# Designing an antibody against a transposon-transfer assisting protein

The antibody Fv studied here covers a mostly helical surface of a transposon-transfer assisting protein from Eubacteriales. Acidic and basic side chains share this surface with several leucines, offering both charge partners and hydrophobic contact. All structures and binding effects described here are computed predictions rather than measurements.

Target sequence: MMMFNVEEQNILAVLHAETREATIADIRMVLDNIDDLELEEVCRHTLNKLMKISDEEYAALDLEVDEGFAYEE

Starting design: VH: EVQLQESGPGLAKPSQTLSLTCSVTGSSVTSHILNWIRKFPGNKLEYMGYIRRSGSTNYNPSLKSQISITRDTSKNHYYLQLNSVTTEDTATYYCAREEIVTSLLDVWGTGTTVTVSS VL: DIVLTQSPASLPVSLGQRATISCRASKSVTYSGIEYLHWYQQKPGQPPKPLIYLADNLESGVPARFSGSGSGTDFTLNIHPVEEEDAATYYCQHHGRDLLTFGGGTKLEIK

A model of the two together, with the target as the first chain:
Amino acid sequence: MMMFNVEEQNILAVLHAETREATIADIRMVLDNIDDLELEEVCRHTLNKLMKISDEEYAALDLEVDEGFAYEE
Amino acid sequence: EVQLQESGPGLAKPSQTLSLTCSVTGSSVTSHILNWIRKFPGNKLEYMGYIRRSGSTNYNPSLKSQISITRDTSKNHYYLQLNSVTTEDTATYYCAREEIVTSLLDVWGTGTTVTVSS
Amino acid sequence: DIVLTQSPASLPVSLGQRATISCRASKSVTYSGIEYLHWYQQKPGQPPKPLIYLADNLESGVPARFSGSGSGTDFTLNIHPVEEEDAATYYCQHHGRDLLTFGGGTKLEIK
């Protein structure tokens, strides 16, 4: 299973959609409109991981913000 | 369809400033991350630097004192300037677009050859 | 900086055989579980052409006889079966945080 780090999980918590394809589109829109090198890198890694996993693997991700998984830096 | 085409002087003398143009069709220069790469005699490739969509640049440290990458949005061109050239700068020069997600150099120009000779 | 070392520098191969090209990085090119290593083909008189991105993904329009594999520091481009049109120089390329680097190239020649 593909692992998302804390920064990537934060991106997904904010930008996720019902489907993997829609989430990719949302994050790509952010990537197309930023020029912050660190944020761009996190978005790029998140997108490349989303493109490597299946729709079933995506559906199994726990992306709900209200579950209290917010930890450290 | 995005297309890139380099142009340059063909010949330069040592100590001159080399100026190259990358002409873009099918898209705006503000939409791309554009890289300059050169190929030496002997088929070695060297990354030279890039210009981001914002206009920010990054250069190969080995070239940083000589190189400038700019663009002109009204002409839809990218430019490469290389100061104080030597015969070691004889190469075929390419511009290439970087795909923003994967970082693959997915579109290349056809290249322009510059010979630096006395 | 990351140095990419390709081997062999020259690779003579008979038609129909397998060509295997190695690219070794001086440091890992894995960032957040993704392999940021690409392969390009360059034929005489032409610009480089993308073949494989992120180690093992075939670029659109590239024949299935090309494949890539590897992780971390060791990567391989395979061509099987080799065809006449595959005579070219092949480059691996790494995209890092600040810098792109190319391997030294492997010249594939058909015997």

The prefixes H: and L: mark the antibody's heavy and light chains, and unprefixed residues belong to the target. Numbering runs sequentially along each chain.

## Trial 1: H:I100V and L:S32D

In CDR-H3, H:Ile100 rests against Leu31, and its backbone hydrogen-bonds to Arg44. In CDR-L1, L:Ser32 touches His45 and hydrogen-bonds to Glu8 and Lys49.

The variant scores below the starting design, which remains the running best. Valine keeps the Leu31 contact, but the Arg44 bond disappears. Aspartate forms a salt bridge with Lys49 while sitting near Glu8, so repulsion may offset the attraction.

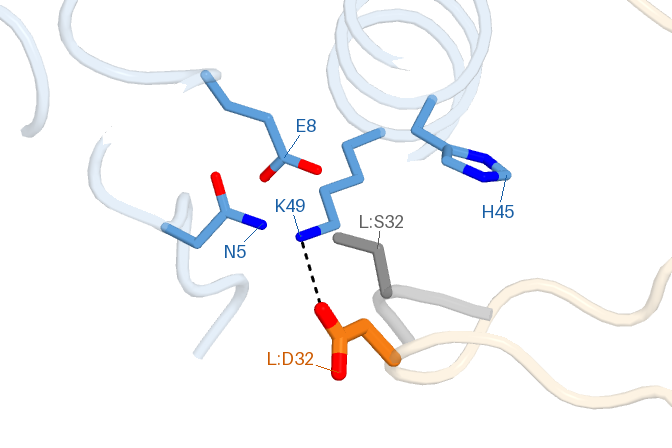
L:S32D is shown with the old side chain gray, the new one orange, and target residues Asn5, Glu8, His45 and Lys49 blue. Here and below, any dashes link polar atoms that lie close in one sampled model; the text counts only contacts that most of the models share.

## Trial 2: L:Y31S and L:Y36E

Both tyrosines lie in CDR-L1. L:Tyr31 only grazes His45, whereas L:Tyr36 lies against it and hydrogen-bonds to His45 and Asn48.

Predicted binding is stronger, and both replacements enter the running best. L:Ser31 hydrogen-bonds to Glu41, while L:Glu36 keeps a His45 bond and forms a salt bridge with Arg44. That arginine trades its bond to H:Ile100 for bonds to H:Ser103 and the backbones of H:Val101 and H:Thr102. This polar network may explain the gain, though neither replacement is tested alone.

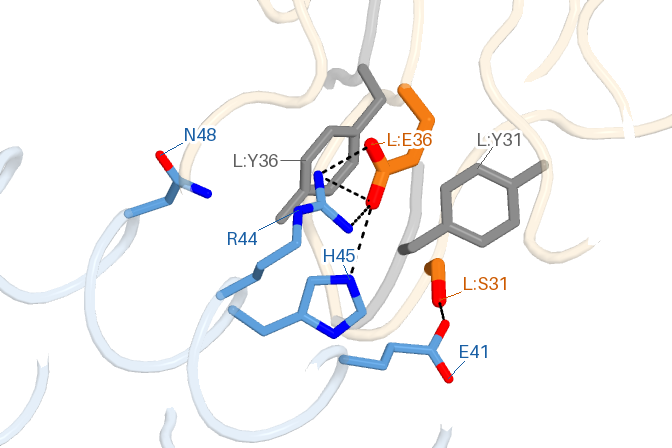
L:Y36E and L:Y31S appear with Glu41, Arg44, His45 and Asn48.

## Trial 3: H:I100L and L:S31L

Leucines replace H:Ile100, which contacts Leu31, and L:Ser31, which hydrogen-bonds to Glu41.

The pair is expected to reduce affinity sharply and is dropped. No reliable pose emerges, so contacts cannot explain the result, although a leucine side chain cannot supply serine's hydrogen bond.

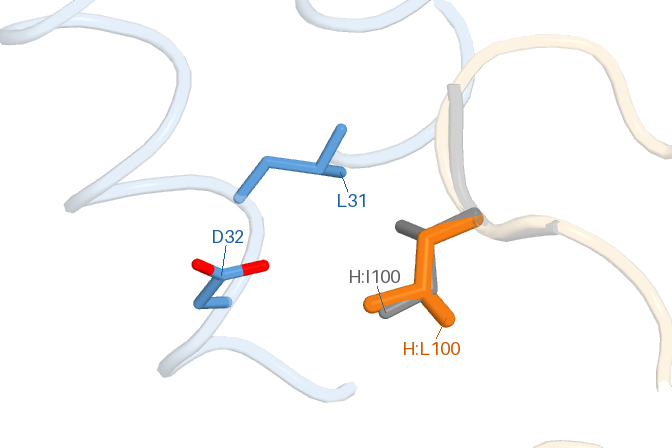
H:I100L is laid onto the earlier pose beside Leu31 and Asp32.

## Trial 4: H:I100L and H:S103L

Both positions belong to CDR-H3, where H:Ile100 touches Leu31 and H:Ser103 hydrogen-bonds to Arg44.

This combination is predicted to boost binding and becomes the running best. H:Leu100 stays against Leu31, and H:Leu103 lies along Arg44, whose hydrocarbon stem can suit a nonpolar neighbor. Packing may outweigh the costs: the backbone bonds to Arg44 and the L:Ser31 bond to Glu41 vanish, and L:Glu36 now sits near the like-charged Glu41. Since H:I100L is tolerated here, L:S31L is the likelier liability in trial 3.

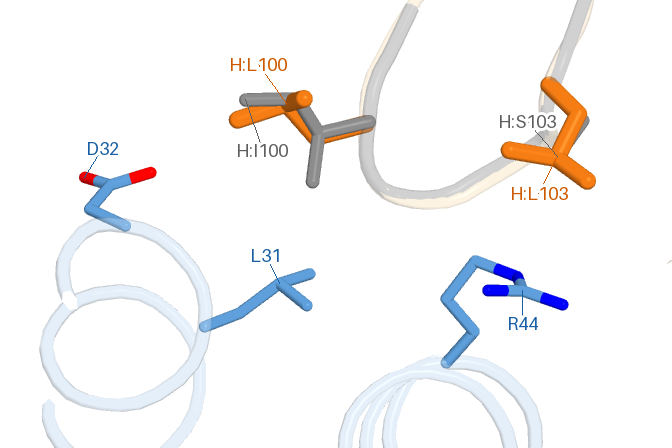
H:I100L and H:S103L appear with Leu31, Asp32 and Arg44.

## Trial 5: H:V101L and H:T102L

H:Val101 contacts Leu47 and bonds through its backbone to Asn48, which H:Thr102 only brushes.

Predicted binding is weaker, so the running best stands. H:Leu101 reaches Met51 as well as Leu47 but loses the backbone bond, and H:Leu102 remains marginal. Salt bridges from H:Glu99 to Arg28 and L:Asp56 to Lys52 also disappear, suggesting that the added bulk shifts the fit.

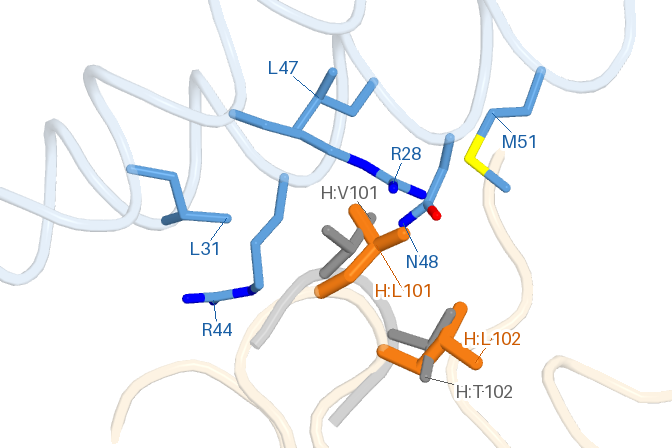
H:V101L and H:T102L appear with Arg28, Leu47, Asn48 and Met51.

## Trial 6: H:R52S and L:S31Q

In CDR-H2, H:Arg52 forms salt bridges with Asp35 and Glu40. L:Ser31 now only skims Glu41 and His45.

The variant scores far below the running best and is discarded. Its placement on the target is uncertain, but serine has neither the charge nor the reach to link those acids, a plausible cause.

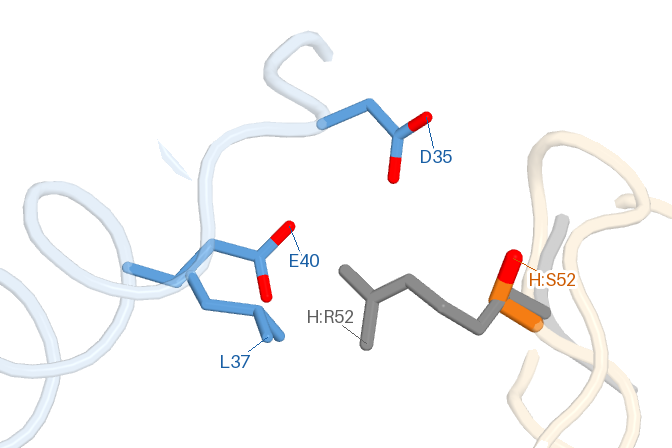
H:R52S is laid onto the earlier pose near Asp35, Leu37 and Glu40.

## Trial 7: L:I34F and L:D56Q

L:Ile34 sits against His45 and Lys49, while L:Asp56 of CDR-L2 pairs with Lys52.

These replacements are expected to hurt binding greatly, and neither is kept. Phenylalanine extends its contact to Asn48 and Lys52, but neutral glutamine gives up the salt bridge. L:Ser32 also loses a bond to Asn5, and L:Leu54 leaves Asn48, so the ring may be displacing its neighbors.

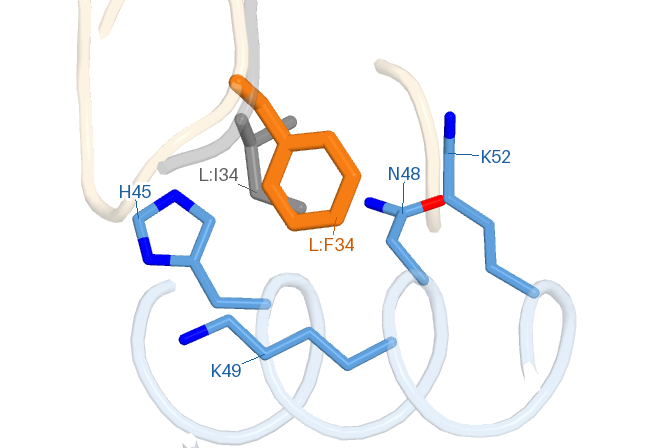
L:I34F appears with His45, Asn48, Lys49 and Lys52.

## Trial 8: H:R53N and L:L54F

H:Arg53 lies against Asp32 and hydrogen-bonds to the backbone of Leu31 and Asp32. L:Leu54 contacts Asn48.

Predicted binding is much weaker, leaving the running best unchanged. Phenylalanine still meets Asn48, but asparagine makes no lasting contact. It is probably too short to reach the backbone at the end of this target helix.

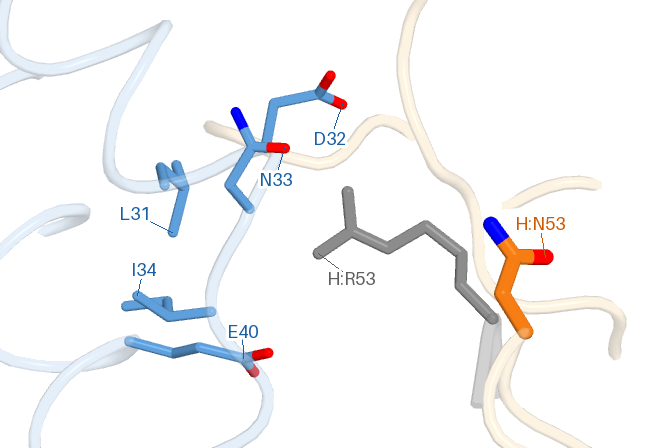
H:R53N appears with Leu31, Asp32, Asn33 and Ile34.

## Trial 9: H:R52L and H:R53F

Hydrophobic side chains replace the arginines that engage Asp35, Glu40 and the backbone of Leu31 and Asp32.

The pair is predicted to diminish binding severely and is set aside. No dependable pose is found. Neither new side chain offers charge or hydrogen bonds, which likely makes them poor partners for this acidic patch.

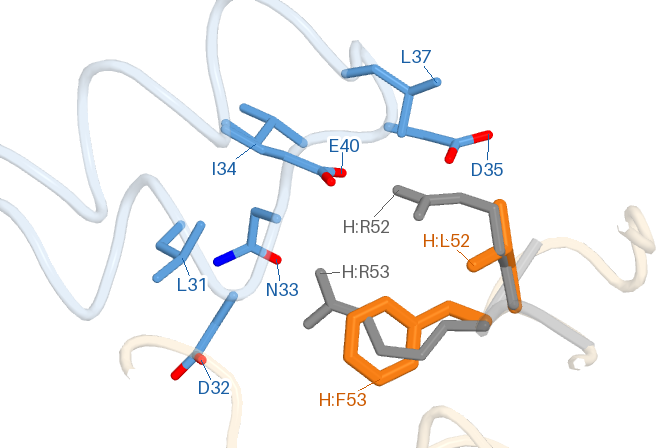
H:R52L and H:R53F are laid onto the earlier pose near Leu31, Asp32, Asp35 and Glu40.

## Trial 10: H:R53N and H:E99D

H:Arg53 holds the backbone of Leu31 and Asp32, and H:Glu99 forms a salt bridge with Arg28.

This variant scores below the running best and is not retained. Neither shorter side chain keeps steady contact, although L:Arg97 gains a salt bridge with Glu38. Aspartate preserves glutamate's charge, so the lost Arg28 pairing suggests that reach matters too.

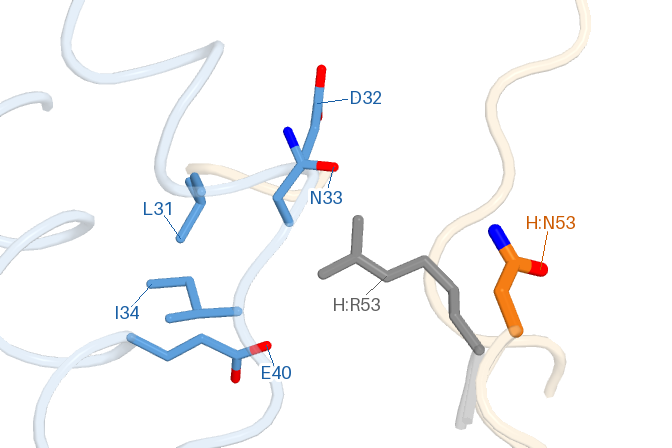
H:R53N is drawn with Leu31, Asp32, Asn33 and Glu40.

## Trial 11: L:S31G and L:I34R

L:Ser31 lightly touches Glu41 and His45, and L:Ile34 rests on His45 and Lys49.

The replacements are expected to reduce affinity substantially, so both are dropped. The complex cannot be modelled with confidence. Arginine may repel Lys49, and glycine may loosen the loop, but both ideas are conjecture.

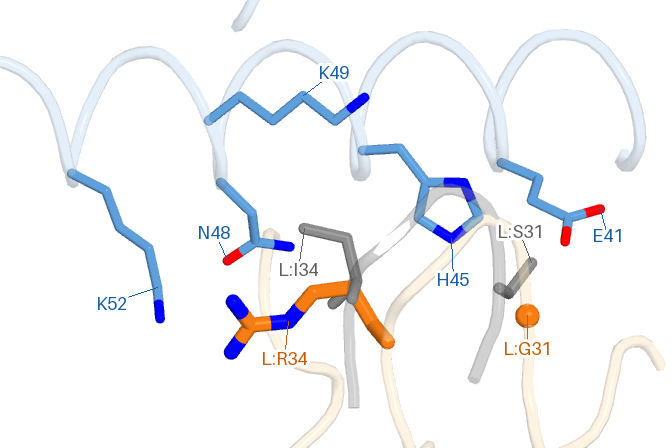
L:S31G and L:I34R appear with Glu41, His45, Lys49 and Lys52.

## Trial 12: L:L54I and L:R97D

L:Leu54 touches Asn48. In CDR-L3, L:Arg97 lies against Glu41 and forms a salt bridge with it.

The pair is expected to hurt binding, and the running best stays. Isoleucine preserves the Asn48 contact, while aspartate finds no stable partner. Reversing the charge opposite Glu41 seems the likelier cause.

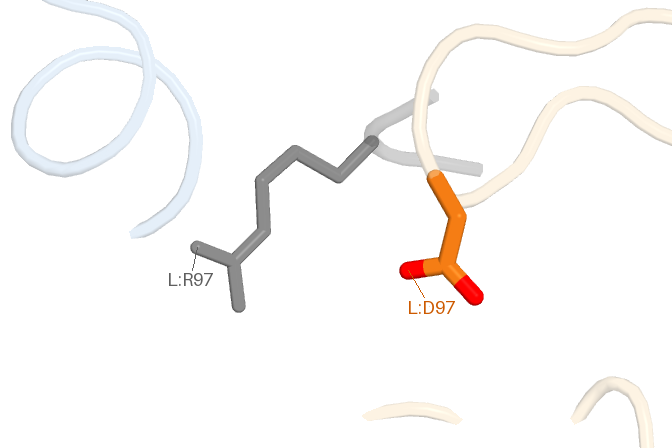
L:R97D is shown with the old binder laid onto the new pose and no target residue close enough to draw.

## Trial 13: H:L100D and L:S32G

H:Leu100 contacts Leu31. L:Ser32 touches His45 and hydrogen-bonds to Asn5, Glu8 and Lys49.

Predicted binding is far weaker, and the variant is discarded. Aspartate gives up the Leu31 contact and approaches the like-charged Asp32, while glycine retains only a backbone bond to Lys49. Both changes plausibly cost more than is recovered elsewhere, including a new salt bridge from H:Arg53 to Asp32.

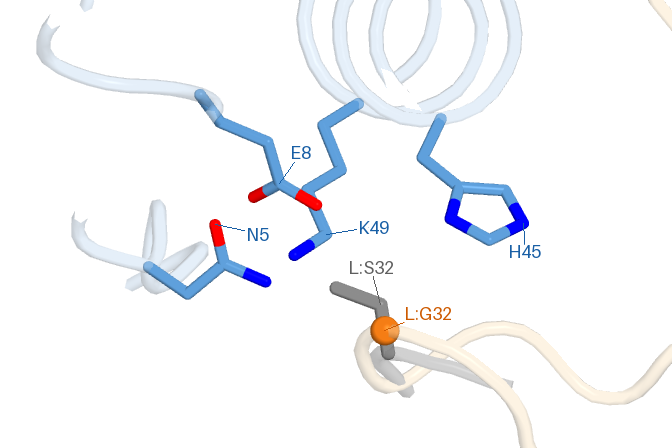
L:S32G appears with Asn5, Glu8, His45 and Lys49.

## Trial 14: H:R53I and H:V101W

H:Arg53 bonds to the backbone of Leu31 and Asp32, while H:Val101 engages Leu47 and Asn48.

Scoring far below the running best, this design is not carried forward. It has no trustworthy pose to inspect. Isoleucine cannot donate arginine's hydrogen bonds, and tryptophan may be too large for the space by Leu47.

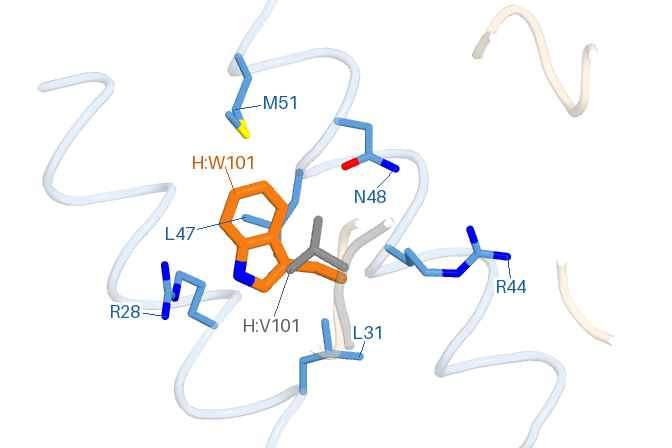
H:V101W appears with Leu31, Arg44, Leu47, Asn48 and Met51.

## Trial 15: L:S32V and L:I34Y

L:Ser32 bonds to Asn5, Glu8 and Lys49, and L:Ile34 lies on His45 and Lys49.

Together the replacements are predicted to diminish binding greatly, and neither is adopted. The binding geometry is unresolved. Removing serine's hydroxyl and adding a bulky ring nearby could each disturb the fit of CDR-L1.

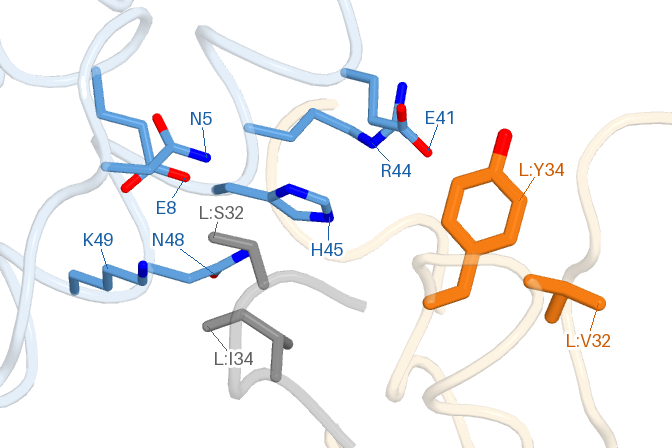
L:S32V and L:I34Y are laid onto the earlier pose near Asn5, Glu8, His45 and Lys49.

## Trial 16: H:L100Y and L:L54F

Aromatic side chains replace H:Leu100, against Leu31, and L:Leu54, against Asn48.

Predicted binding is much weaker, so the leucines stay. Both contacts survive, and Asp32 gains a hydrogen bond from tyrosine and a salt bridge from H:Arg53. H:Glu99 loses Arg28, perhaps through crowding, but the contacts do not readily explain so large a drop.

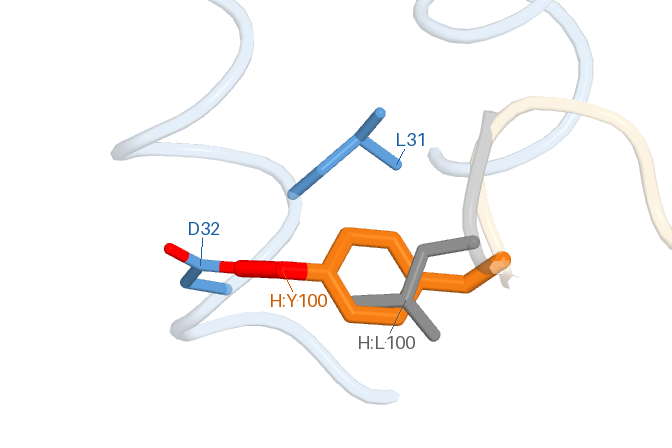
H:L100Y appears with Leu31 and Asp32.

## Trial 17: L:S32M and L:I34N

The polar L:Ser32, partner of Asn5, Glu8 and Lys49, becomes hydrophobic. The hydrophobic L:Ile34, against His45 and Lys49, becomes polar.

This exchange is expected to reduce affinity sharply and is rejected. With no credible pose, one can only infer that methionine sacrifices hydrogen bonds and asparagine weakens packing.

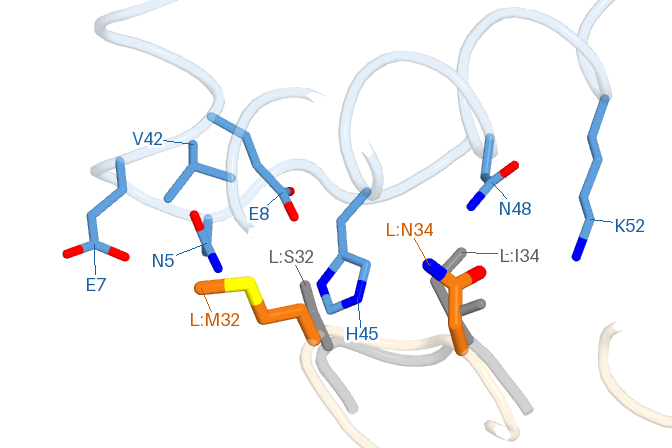
L:S32M and L:I34N appear with Asn5, Glu8, His45 and Asn48.

## What this target wants from a binder

The overall best design comes from trial 4. It carries L:Y31S, L:Y36E, H:I100L and H:S103L, scores far above the start, and has a confidently predicted interface.

Final design: VH: EVQLQESGPGLAKPSQTLSLTCSVTGSSVTSHILNWIRKFPGNKLEYMGYIRRSGSTNYNPSLKSQISITRDTSKNHYYLQLNSVTTEDTATYYCAREELVTLLLDVWGTGTTVTVSS VL: DIVLTQSPASLPVSLGQRATISCRASKSVTSSGIEELHWYQQKPGQPPKPLIYLADNLESGVPARFSGSGSGTDFTLNIHPVEEEDAATYYCQHHGRDLLTFGGGTKLEIK

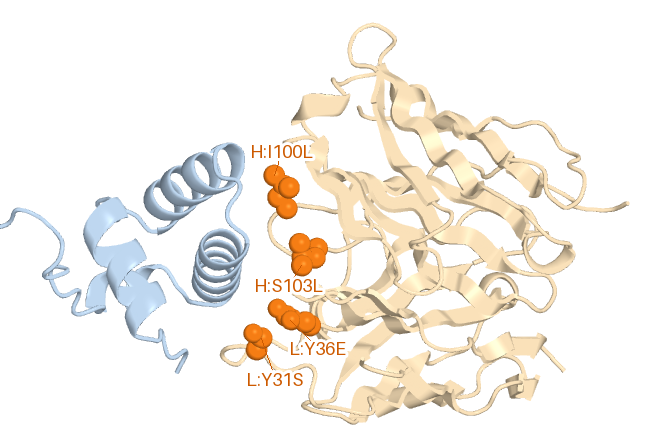
The final complex shows the target in pale blue and the binder in pale orange, with side chains that differ from the start as orange spheres.

Because every trial pairs replacements, preferences at single positions remain inferences. The predictions favor long, positive side chains at the target's acidic patch: H:Arg52 for Asp35 and Glu40, H:Arg53 for the backbone of Leu31 and Asp32, and L:Arg97 for Glu41. H:Ser54 adds a hydrogen bond to Asp35. Opposite Arg28 and Lys52, they favor the acids H:Glu99 and L:Asp56.

For packing, the predictions favor aliphatic side chains of modest size: H:Leu100 on Leu31, H:Val101 on Leu47, H:Leu103 on Arg44, L:Ile34 on His45 and Lys49, and L:Leu54 on Asn48. In CDR-L1, they favor the small hydroxyl-bearing L:Ser32 among Asn5, Glu8 and Lys49, along with the pairing of L:Ser31 and L:Glu36 near His45.

They disfavor shortening, neutralizing or reversing the charged anchors, placing aspartate beside Glu8 or Asp32, and putting aromatic rings at the aliphatic sites tested. On this surface, a larger side chain can touch more of the target and still give weaker predicted binding.